Scientist: The target is the cobalamin biosynthesis protein CobQ from Cutibacterium acnes: MIWAVLNCKGGVGKTTSALLLAAAAAKQGHTTLVADADPQGTASQWSALATKNDEPLPFPVQAVNIATMEALPTTTDAHDLILVDTPPSAGDLMFQACRIADLIIIPTATSGPDISRTWVTMDATQGTPRAILLTQTEHNRVVYRQARTALAADDTVVLLDHDIPRRESIRTAWGTNPPDDVITYYLPVLNELMEALS

The starting minibinder is: SVLDEIDFDREPEPISDERARRLSREGAAEIRARGRESGDPERAEPLVFILVFGLLDYMSDTPEERRETRRQLDRLRRRARQ

The predicted pose of the binder on its target:
Amino acid sequence: MIWAVLNCKGGVGKTTSALLLAAAAAKQGHTTLVADADPQGTASQWSALATKNDEPLPFPVQAVNIATMEALPTTTDAHDLILVDTPPSAGDLMFQACRIADLIIIPTATSGPDISRTWVTMDATQGTPRAILLTQTEHNRVVYRQARTALAADDTVVLLDHDIPRRESIRTAWGTNPPDDVITYYLPVLNELMEALS
Amino acid sequence: SVLDEIDFDREPEPISDERARRLSREGAAEIRARGRESGDPERAEPLVFILVFGLLDYMSDTPEERRETRRQLDRLRRRARQ
């Protein structure tokens, strides 16, 4: 399966979600690949730093361009799950990621502007199944409940029941082979996504 | 026509979230309907992408993000014309 992780707003946990979902899948015994479509190479730099510190990720991270992106569907025999970390801005590479994906995951923080950008992004992705993953959540905040209410009101949206809390350990995981307690935040999300696709 | 309200040649200025959502939804629907009427629905999707990410440019948090999005959308527009 190919899952694209997409949002055009920075700081919503796009690369973190791609890598930590991949780590969760690897922990459950899935063979996993992360395709790094970000021209800044954030996922590739994370992998390189983890390897430099003698703690490599349990899955490969490979940079992709248009040609290698288009070829990903022909390589699905080698991996149970391919996660595509899309560019932070629109363009050919993001468009192709959306076309080849079996699922689009949209990490969304809980502010009004974050929600609005997610709704606008949805109009470009209607041809592919989409799931909204709330990130950096604080369940005791009014803005969290407002975000849930606003997104649940639109029946064209699959809003995941599980979300990713705001945690220092998640924020500082970049560049490491993430510890099990960090990966555990993403296991319920992975299981929910796998069940929805079955 | 909702497409007449959208002016991609203007300097990017913020628009309200509510207006951006309406223009996106209705503009995407109009482009897709025109693709169906012309018998080429697959060609609508690159144009919807241009519309949606043009509107996100008007919603962008920084001038740098808007400029990068514009460059990528110009490339997509060229492909959509071929």

Colleague: Every structure and outcome here is a computed prediction, untested by experiment.

Scientist: With the starting binder as parent, what do D17N, L56I and R79N do together?

Colleague: Binder Asp17, in helix 1, hydrogen-bonds to target Ser116. Leu56, in helix 2, rests against target Cys8, Arg117 and Val120, while Arg79, in helix 3, grazes target Asp92 and Gln96. The variant ranks lower and is dropped. Its placement on the target is uncertain, so contacts cannot explain the decline.

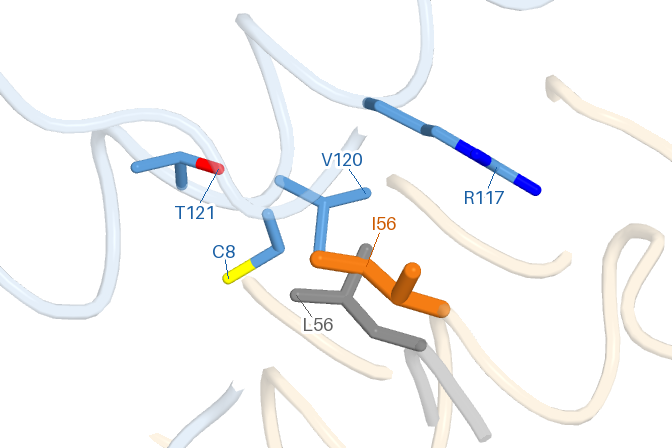
L56I, with the old side chain gray, the new one orange, and target Cys8, Arg117, Val120 and Thr121 blue. Only one of the repeated predictions is pictured each time, with dashes for its possible hydrogen bonds; the text follows the consensus of the predictions, so the two can differ.

Scientist: What about S24Y?

Colleague: Ser24, in the binder's first helix, hydrogen-bonds to target Asp123. The change is predicted to diminish binding sharply, so serine stays. No reliable arrangement emerges for the complex; tyrosine may simply be too bulky for this spot.

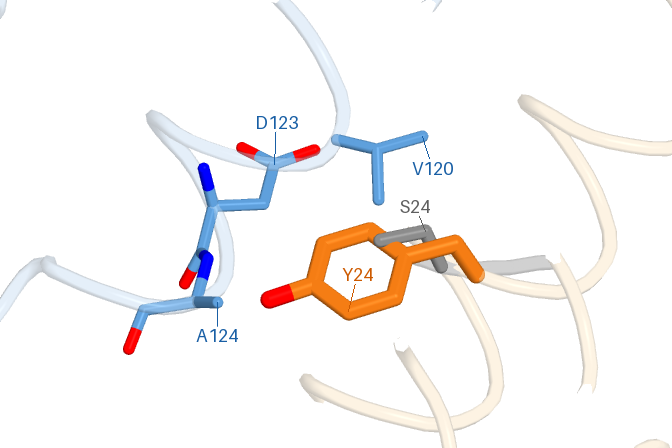
S24Y beside target Val120, Asp123 and Ala124.

Scientist: And D57Y, in helix 2?

Colleague: Binder Asp57 has no lasting contact with the target. The variant ranks about level with the parent and is set aside. Tyrosine finds no steady partner either, which probably explains the indifference, although nearby contacts shuffle.

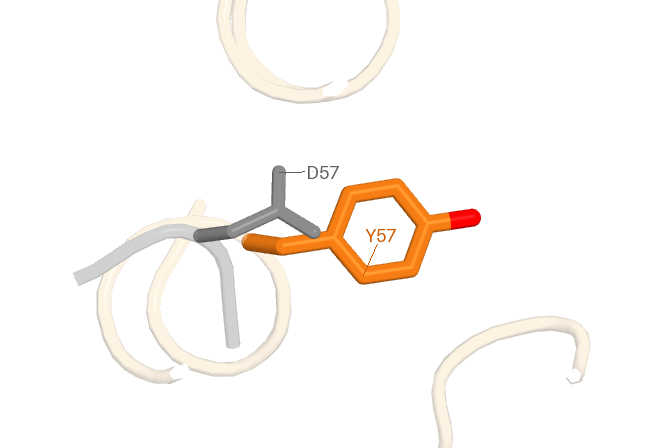
D57Y, with no target residue near enough to show.

Scientist: Suppose that helix takes P46F, L47E and V52F.

Colleague: Binder Pro46 lies against target Phe95, Leu47 has no regular partner, and Val52 meets target Val120, Asp123 and Ala124. The modelled interaction gets stronger, and this becomes the parent. Phe46 keeps the Phe95 contact, and Glu47 stays unengaged. Phe52 leaves Asp123 but reaches target Cys8, Met94 and Thr121 as well as Val120 and Ala124. Filling that largely nonpolar patch plausibly helps, though no change is isolated.

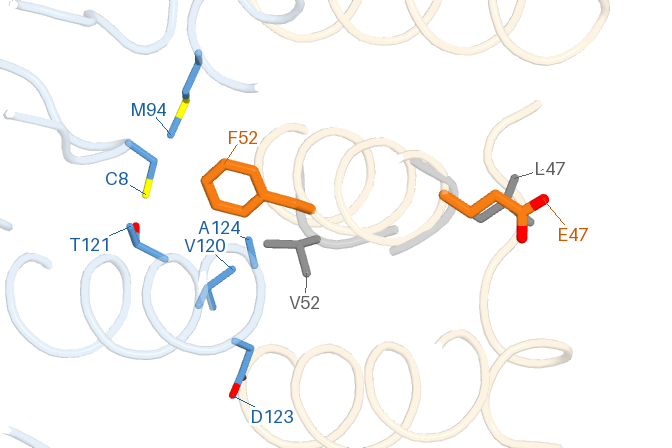
V52F and L47E, with target Cys8, Met94, Val120, Thr121, Asp123 and Ala124.

Scientist: How does R79E fare?

Colleague: In this parent, Arg79 forms a salt bridge with target Asp92, while lying near the like-charged target Arg99. Reversing the charge is expected to reduce affinity greatly, so arginine stays. Glutamate holds no steady contact. Losing the bridge, and perhaps being repelled by Asp92, seems to outweigh any relief near Arg99.

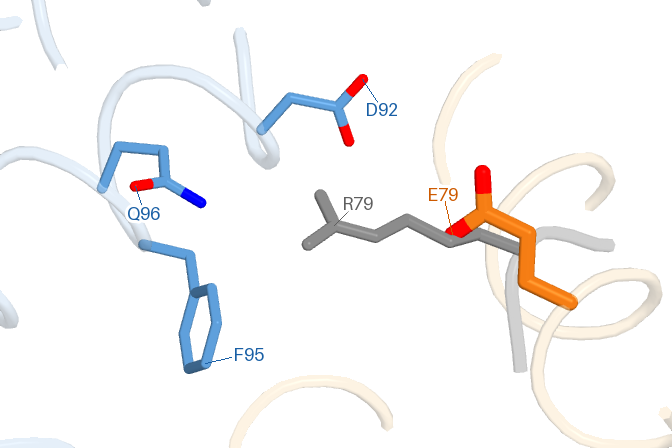
R79E near target Asp92, Phe95 and Gln96.

Scientist: What happens with E45D?

Colleague: Binder Glu45, in helix 2, only brushes target Phe95 and Ala124. The variant ranks lower and is not kept. Aspartate brushes just Phe95. Its shorter reach may matter, but such faint contacts explain little.

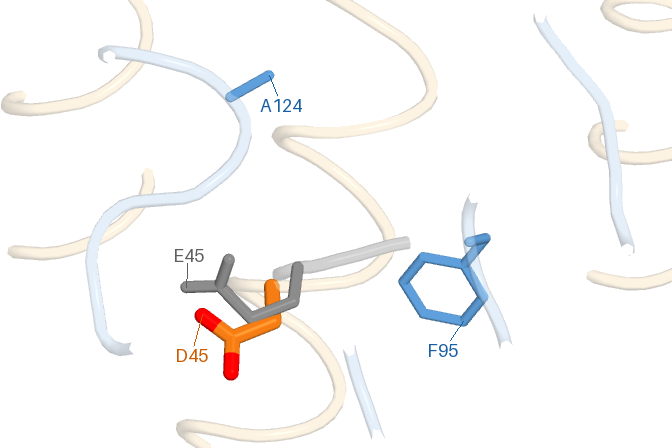
E45D with target Phe95 and Ala124.

Scientist: And T69F, in helix 3?

Colleague: Binder Thr69 has no consistent contact with the target. The change is predicted to boost binding substantially and joins the parent. Phe69 settles against Ser89 in a target loop, although binder Arg21 loses a salt bridge to target Asp154. The large ring probably covers surface that threonine cannot reach.

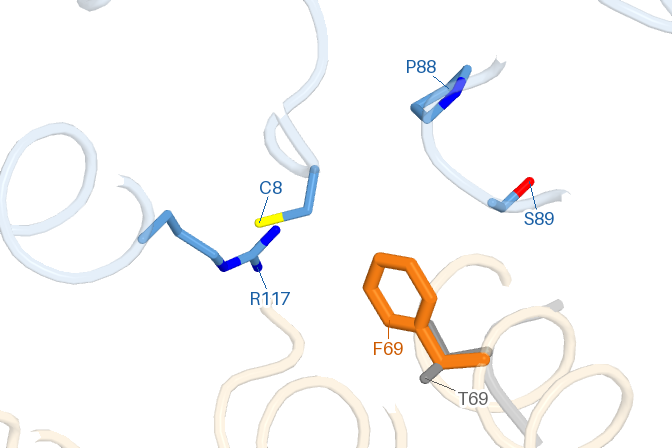
T69F among target Cys8, Pro88, Ser89 and Arg117.

Scientist: What comes of combining L23I, E42A and D57Y?

Colleague: Binder Leu23, in helix 1, and Asp57 lack steady target partners, and Glu42, in helix 2, skims target Arg99. This combination is expected to enhance affinity, and all three are carried forward. Ile23 and Tyr57 remain unengaged, Ala42 skims target Phe95, and binder Phe52 loses target Met94. These contacts offer no clear reason for the gain.

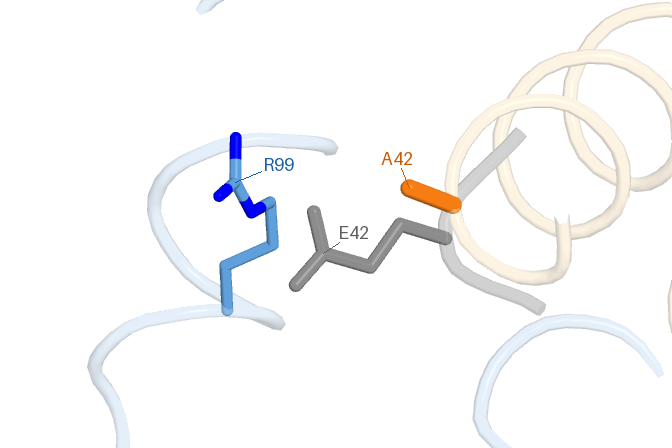
E42A near target Arg99.

Scientist: What if that alanine changes again, with A42G?

Colleague: Binder Ala42 makes only glancing contact with target Phe95. Predicted binding is essentially unchanged, and the parent keeps alanine. Glycine makes the same glancing contact, suggesting that the methyl group adds little.

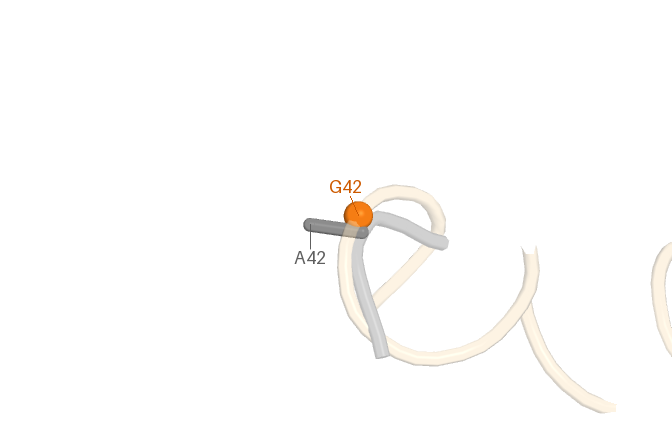
A42G, with no target residue close enough to draw.

Scientist: How about A20W, F49V and E65D?

Colleague: Binder Ala20, in helix 1, grazes target Val120. Phe49, in helix 2, nestles among target Met94, Phe95, Cys98 and Ala124, and Glu65, in helix 3, pairs with the charge of target Arg117. The modelled interaction gets much weaker, so the parent stands. Val49 retains only Phe95, while Trp20 and Asp65 have no stable partner. The shorter side chains at 49 and 65 likely cost both nonpolar contact and a salt bridge, in unknown shares.

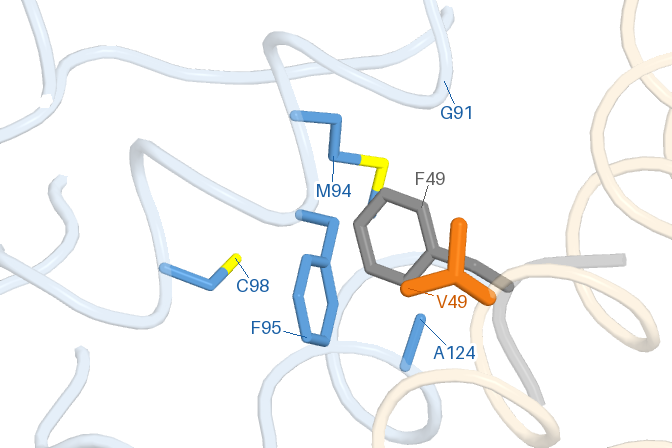
F49V with target Gly91, Met94, Phe95, Cys98 and Ala124.

Scientist: And F49E with M59G and Q72M?

Colleague: Binder Phe49 occupies that same patch, and Met59, in helix 2, lies along target Ser116, Arg117 and Val120. Gln72, in helix 3, contacts target Ser89 and Ala90 and hydrogen-bonds to the backbone of Ser89 and Gly91. The variant ranks far lower and is discarded. Glu49 keeps only Phe95 from its patch but gains a salt bridge to target Arg99. Gly59 scarcely reaches Arg117, and Met72 touches the loop without hydrogen bonds. One new bridge apparently cannot repay these losses, and glycine may also loosen the helix.

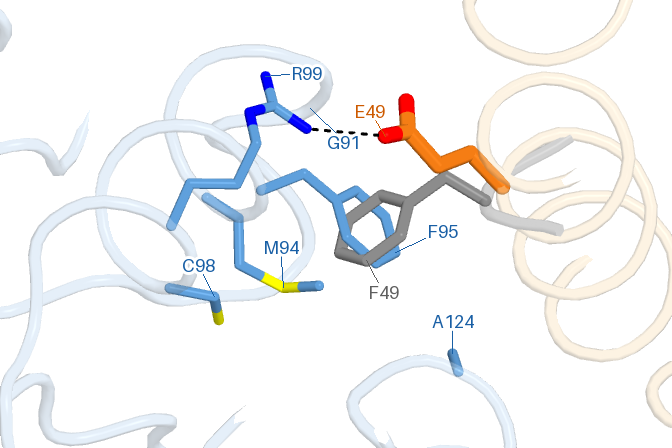
F49E with target Met94, Phe95, Cys98, Arg99 and Ala124.

Scientist: What do F46S, F52I and Q72H do?

Colleague: Binder Phe46 leans on target Phe95, Phe52 covers target Cys8, Val120, Thr121 and Ala124, and Gln72 bonds to the target's loop backbone. The set is expected to reduce affinity markedly and is left behind. Ser46 hardly meets Phe95, Ile52 keeps only Val120 and Ala124, and His72 touches target Ser89 without the hydrogen bonds. All three sites thin out, so each may contribute.

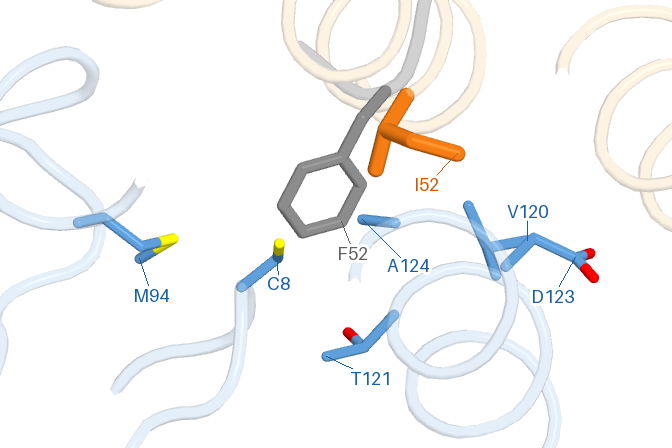
F52I with target Cys8, Met94, Val120, Thr121, Asp123 and Ala124.

Scientist: What about Q72F alone?

Colleague: Binder Gln72 has its hydrogen bonds to the backbone of target Ser89 and Gly91. With phenylalanine the modelled interaction gets weaker, so glutamine remains. The ring still contacts target Ser89 and Ala90 but cannot make those bonds, the likely cost. Binder Phe69 also loses contact with target Cys8, and binder Arg75 its salt bridge to target Asp92.

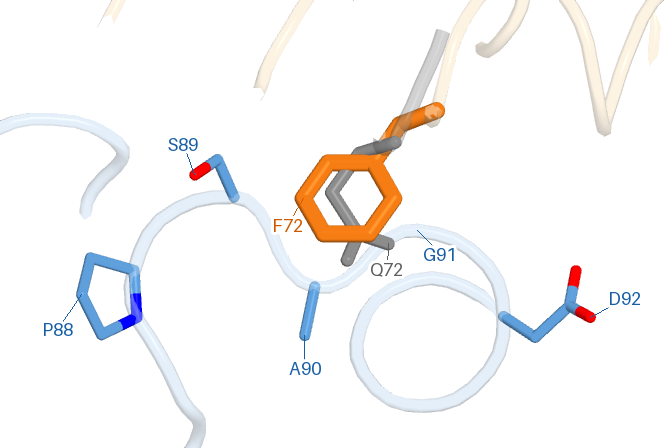
Q72F beside target Pro88, Ser89, Ala90, Gly91 and Asp92.

Scientist: Where do F46L, M59L and L76F lead?

Colleague: Binder Phe46 meets target Phe95, Met59 spans target Ser116, Arg117 and Val120, and Leu76, in helix 3, brushes target Gly91 and Asp92. The ranking hardly moves, and the parent is retained. Leu46 still meets Phe95, and Leu59 trades methionine's contacts for a backbone hydrogen bond to Arg117. Phe76 presses against Gly91, Asp92 and Phe95, while binder Phe49 loses target Cys98. Gains and losses may cancel.

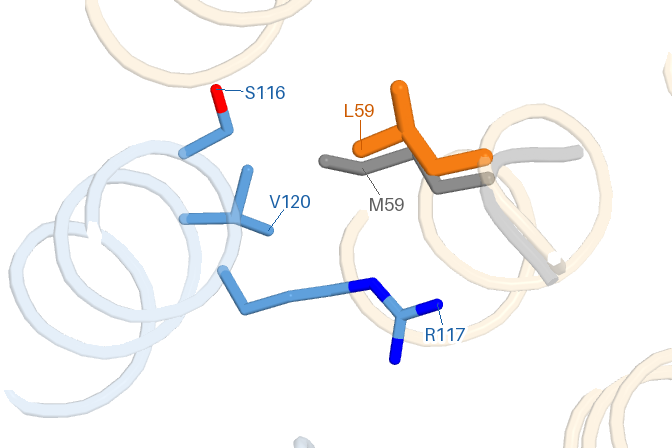
M59L beside target Ser116, Arg117 and Val120.

Scientist: Suppose the changes are E45L, E68R and R75L.

Colleague: Binder Glu45 now rests on target Phe95. In helix 3, Glu68 contacts target Ser89 and Arg75 bridges to target Asp92. Together the changes are predicted to diminish binding severely, and none is kept. Leu45 only grazes Phe95, Arg68 skims target Cys8 and Pro88, and Leu75 has no steady partner. The lost charge pair is a plausible cause, though it cannot be separated from the rest.

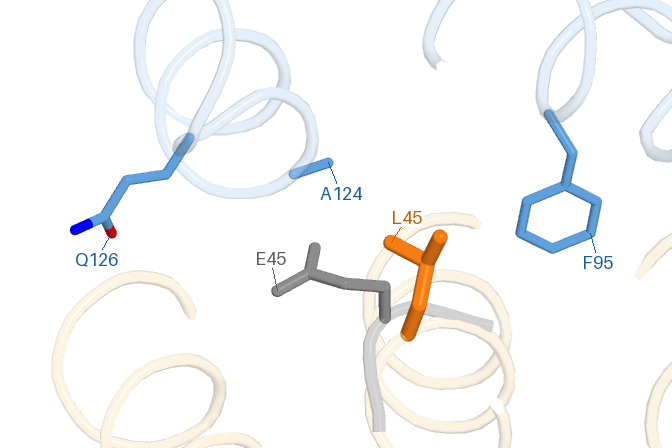
E45L with target Phe95, Ala124 and Gln126.

Scientist: And L55A, L56I and E65Q?

Colleague: In the binder's second helix, Leu55 lightly touches target Val120 and Leu56 contacts target Cys8, while Glu65 bridges to target Arg117. This variant ranks far lower, leaving the parent in place. Ala55 and Ile56 keep similar contacts, but neutral Gln65 disengages, and binder Asp61 also loses its salt bridge to Arg117. The hydrogen bond from binder Ser24 to target Asp123 goes too. Depriving Arg117 of acidic partners may be part of the reason.

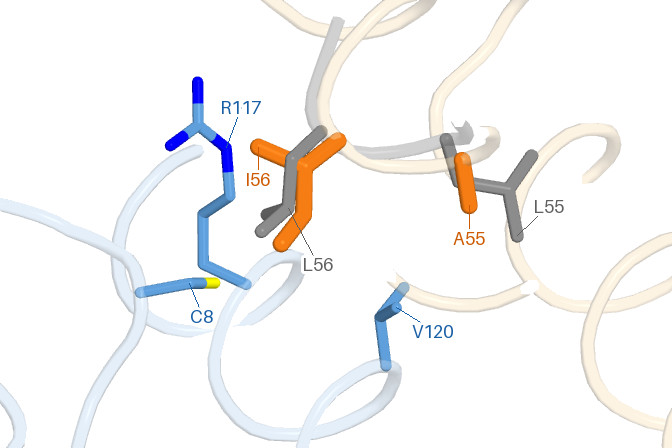
L56I and L55A near target Cys8, Arg117 and Val120.

Scientist: How does Q72E compare?

Colleague: Binder Gln72 holds the target loop through the backbone of Ser89 and Gly91. Expected affinity stays about the same, and the change is not adopted. Glutamate keeps the Gly91 hydrogen bond and still lies against target Ser89 and Ala90. Similar shape and that bond may suffice; phenylalanine, methionine and histidine all lack the bond here.

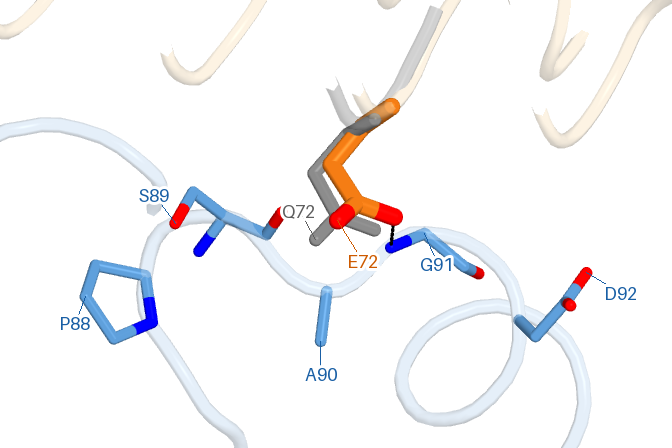
Q72E beside target Pro88, Ser89, Ala90, Gly91 and Asp92.

Scientist: Which design comes out best overall?

Colleague: The parent carrying L23I, E42A, P46F, L47E, V52F, D57Y and T69F, which ranks far higher than the start and has a confidently predicted interface: SVLDEIDFDREPEPISDERARRISREGAAEIRARGRESGDPARAEFEVFILFFGLLYYMSDTPEERREFRRQLDRLRRRARQ

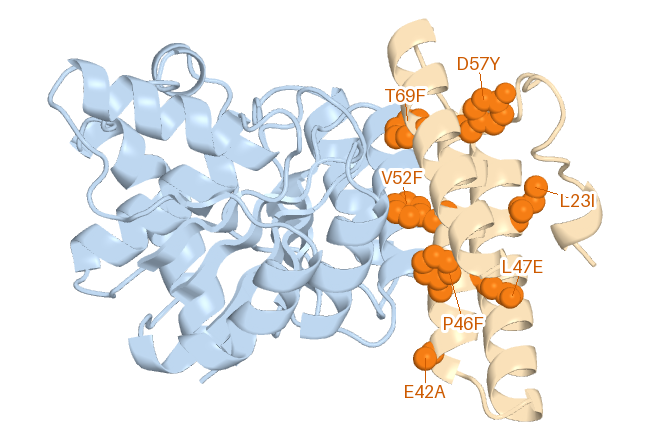
The final complex, with the target pale blue, the binder pale orange, and side chains that differ from the start as orange spheres.

Scientist: So what does this target want from a binder?

Colleague: The predictions favor large nonpolar side chains on binder helix 2. Phe49 and Phe52, supported by Phe46, Phe53 and Leu56, cover the target surface around Cys8, Met94, Phe95, Val120 and Ala124. Leucine may serve at 46. The clearest single gain comes from an aromatic ring at binder position 69, near target Cys8 and Ser89.

Around that core, they favor matched polar partners: a small hydrogen-bonding residue at binder position 24 for target Asp123, glutamine or glutamate at 72 for the target's loop backbone, arginines at 75 and 79 for target Asp92, and acidic residues at 61 and 65 for target Arg117.

They argue against tyrosine at binder position 24, aspartate at 45, phenylalanine at 72 and a negative charge at 79. Shrinking Phe49 or Phe52, or removing the charge at 65 or 75, also looks unfavorable, though that evidence comes only from combined changes.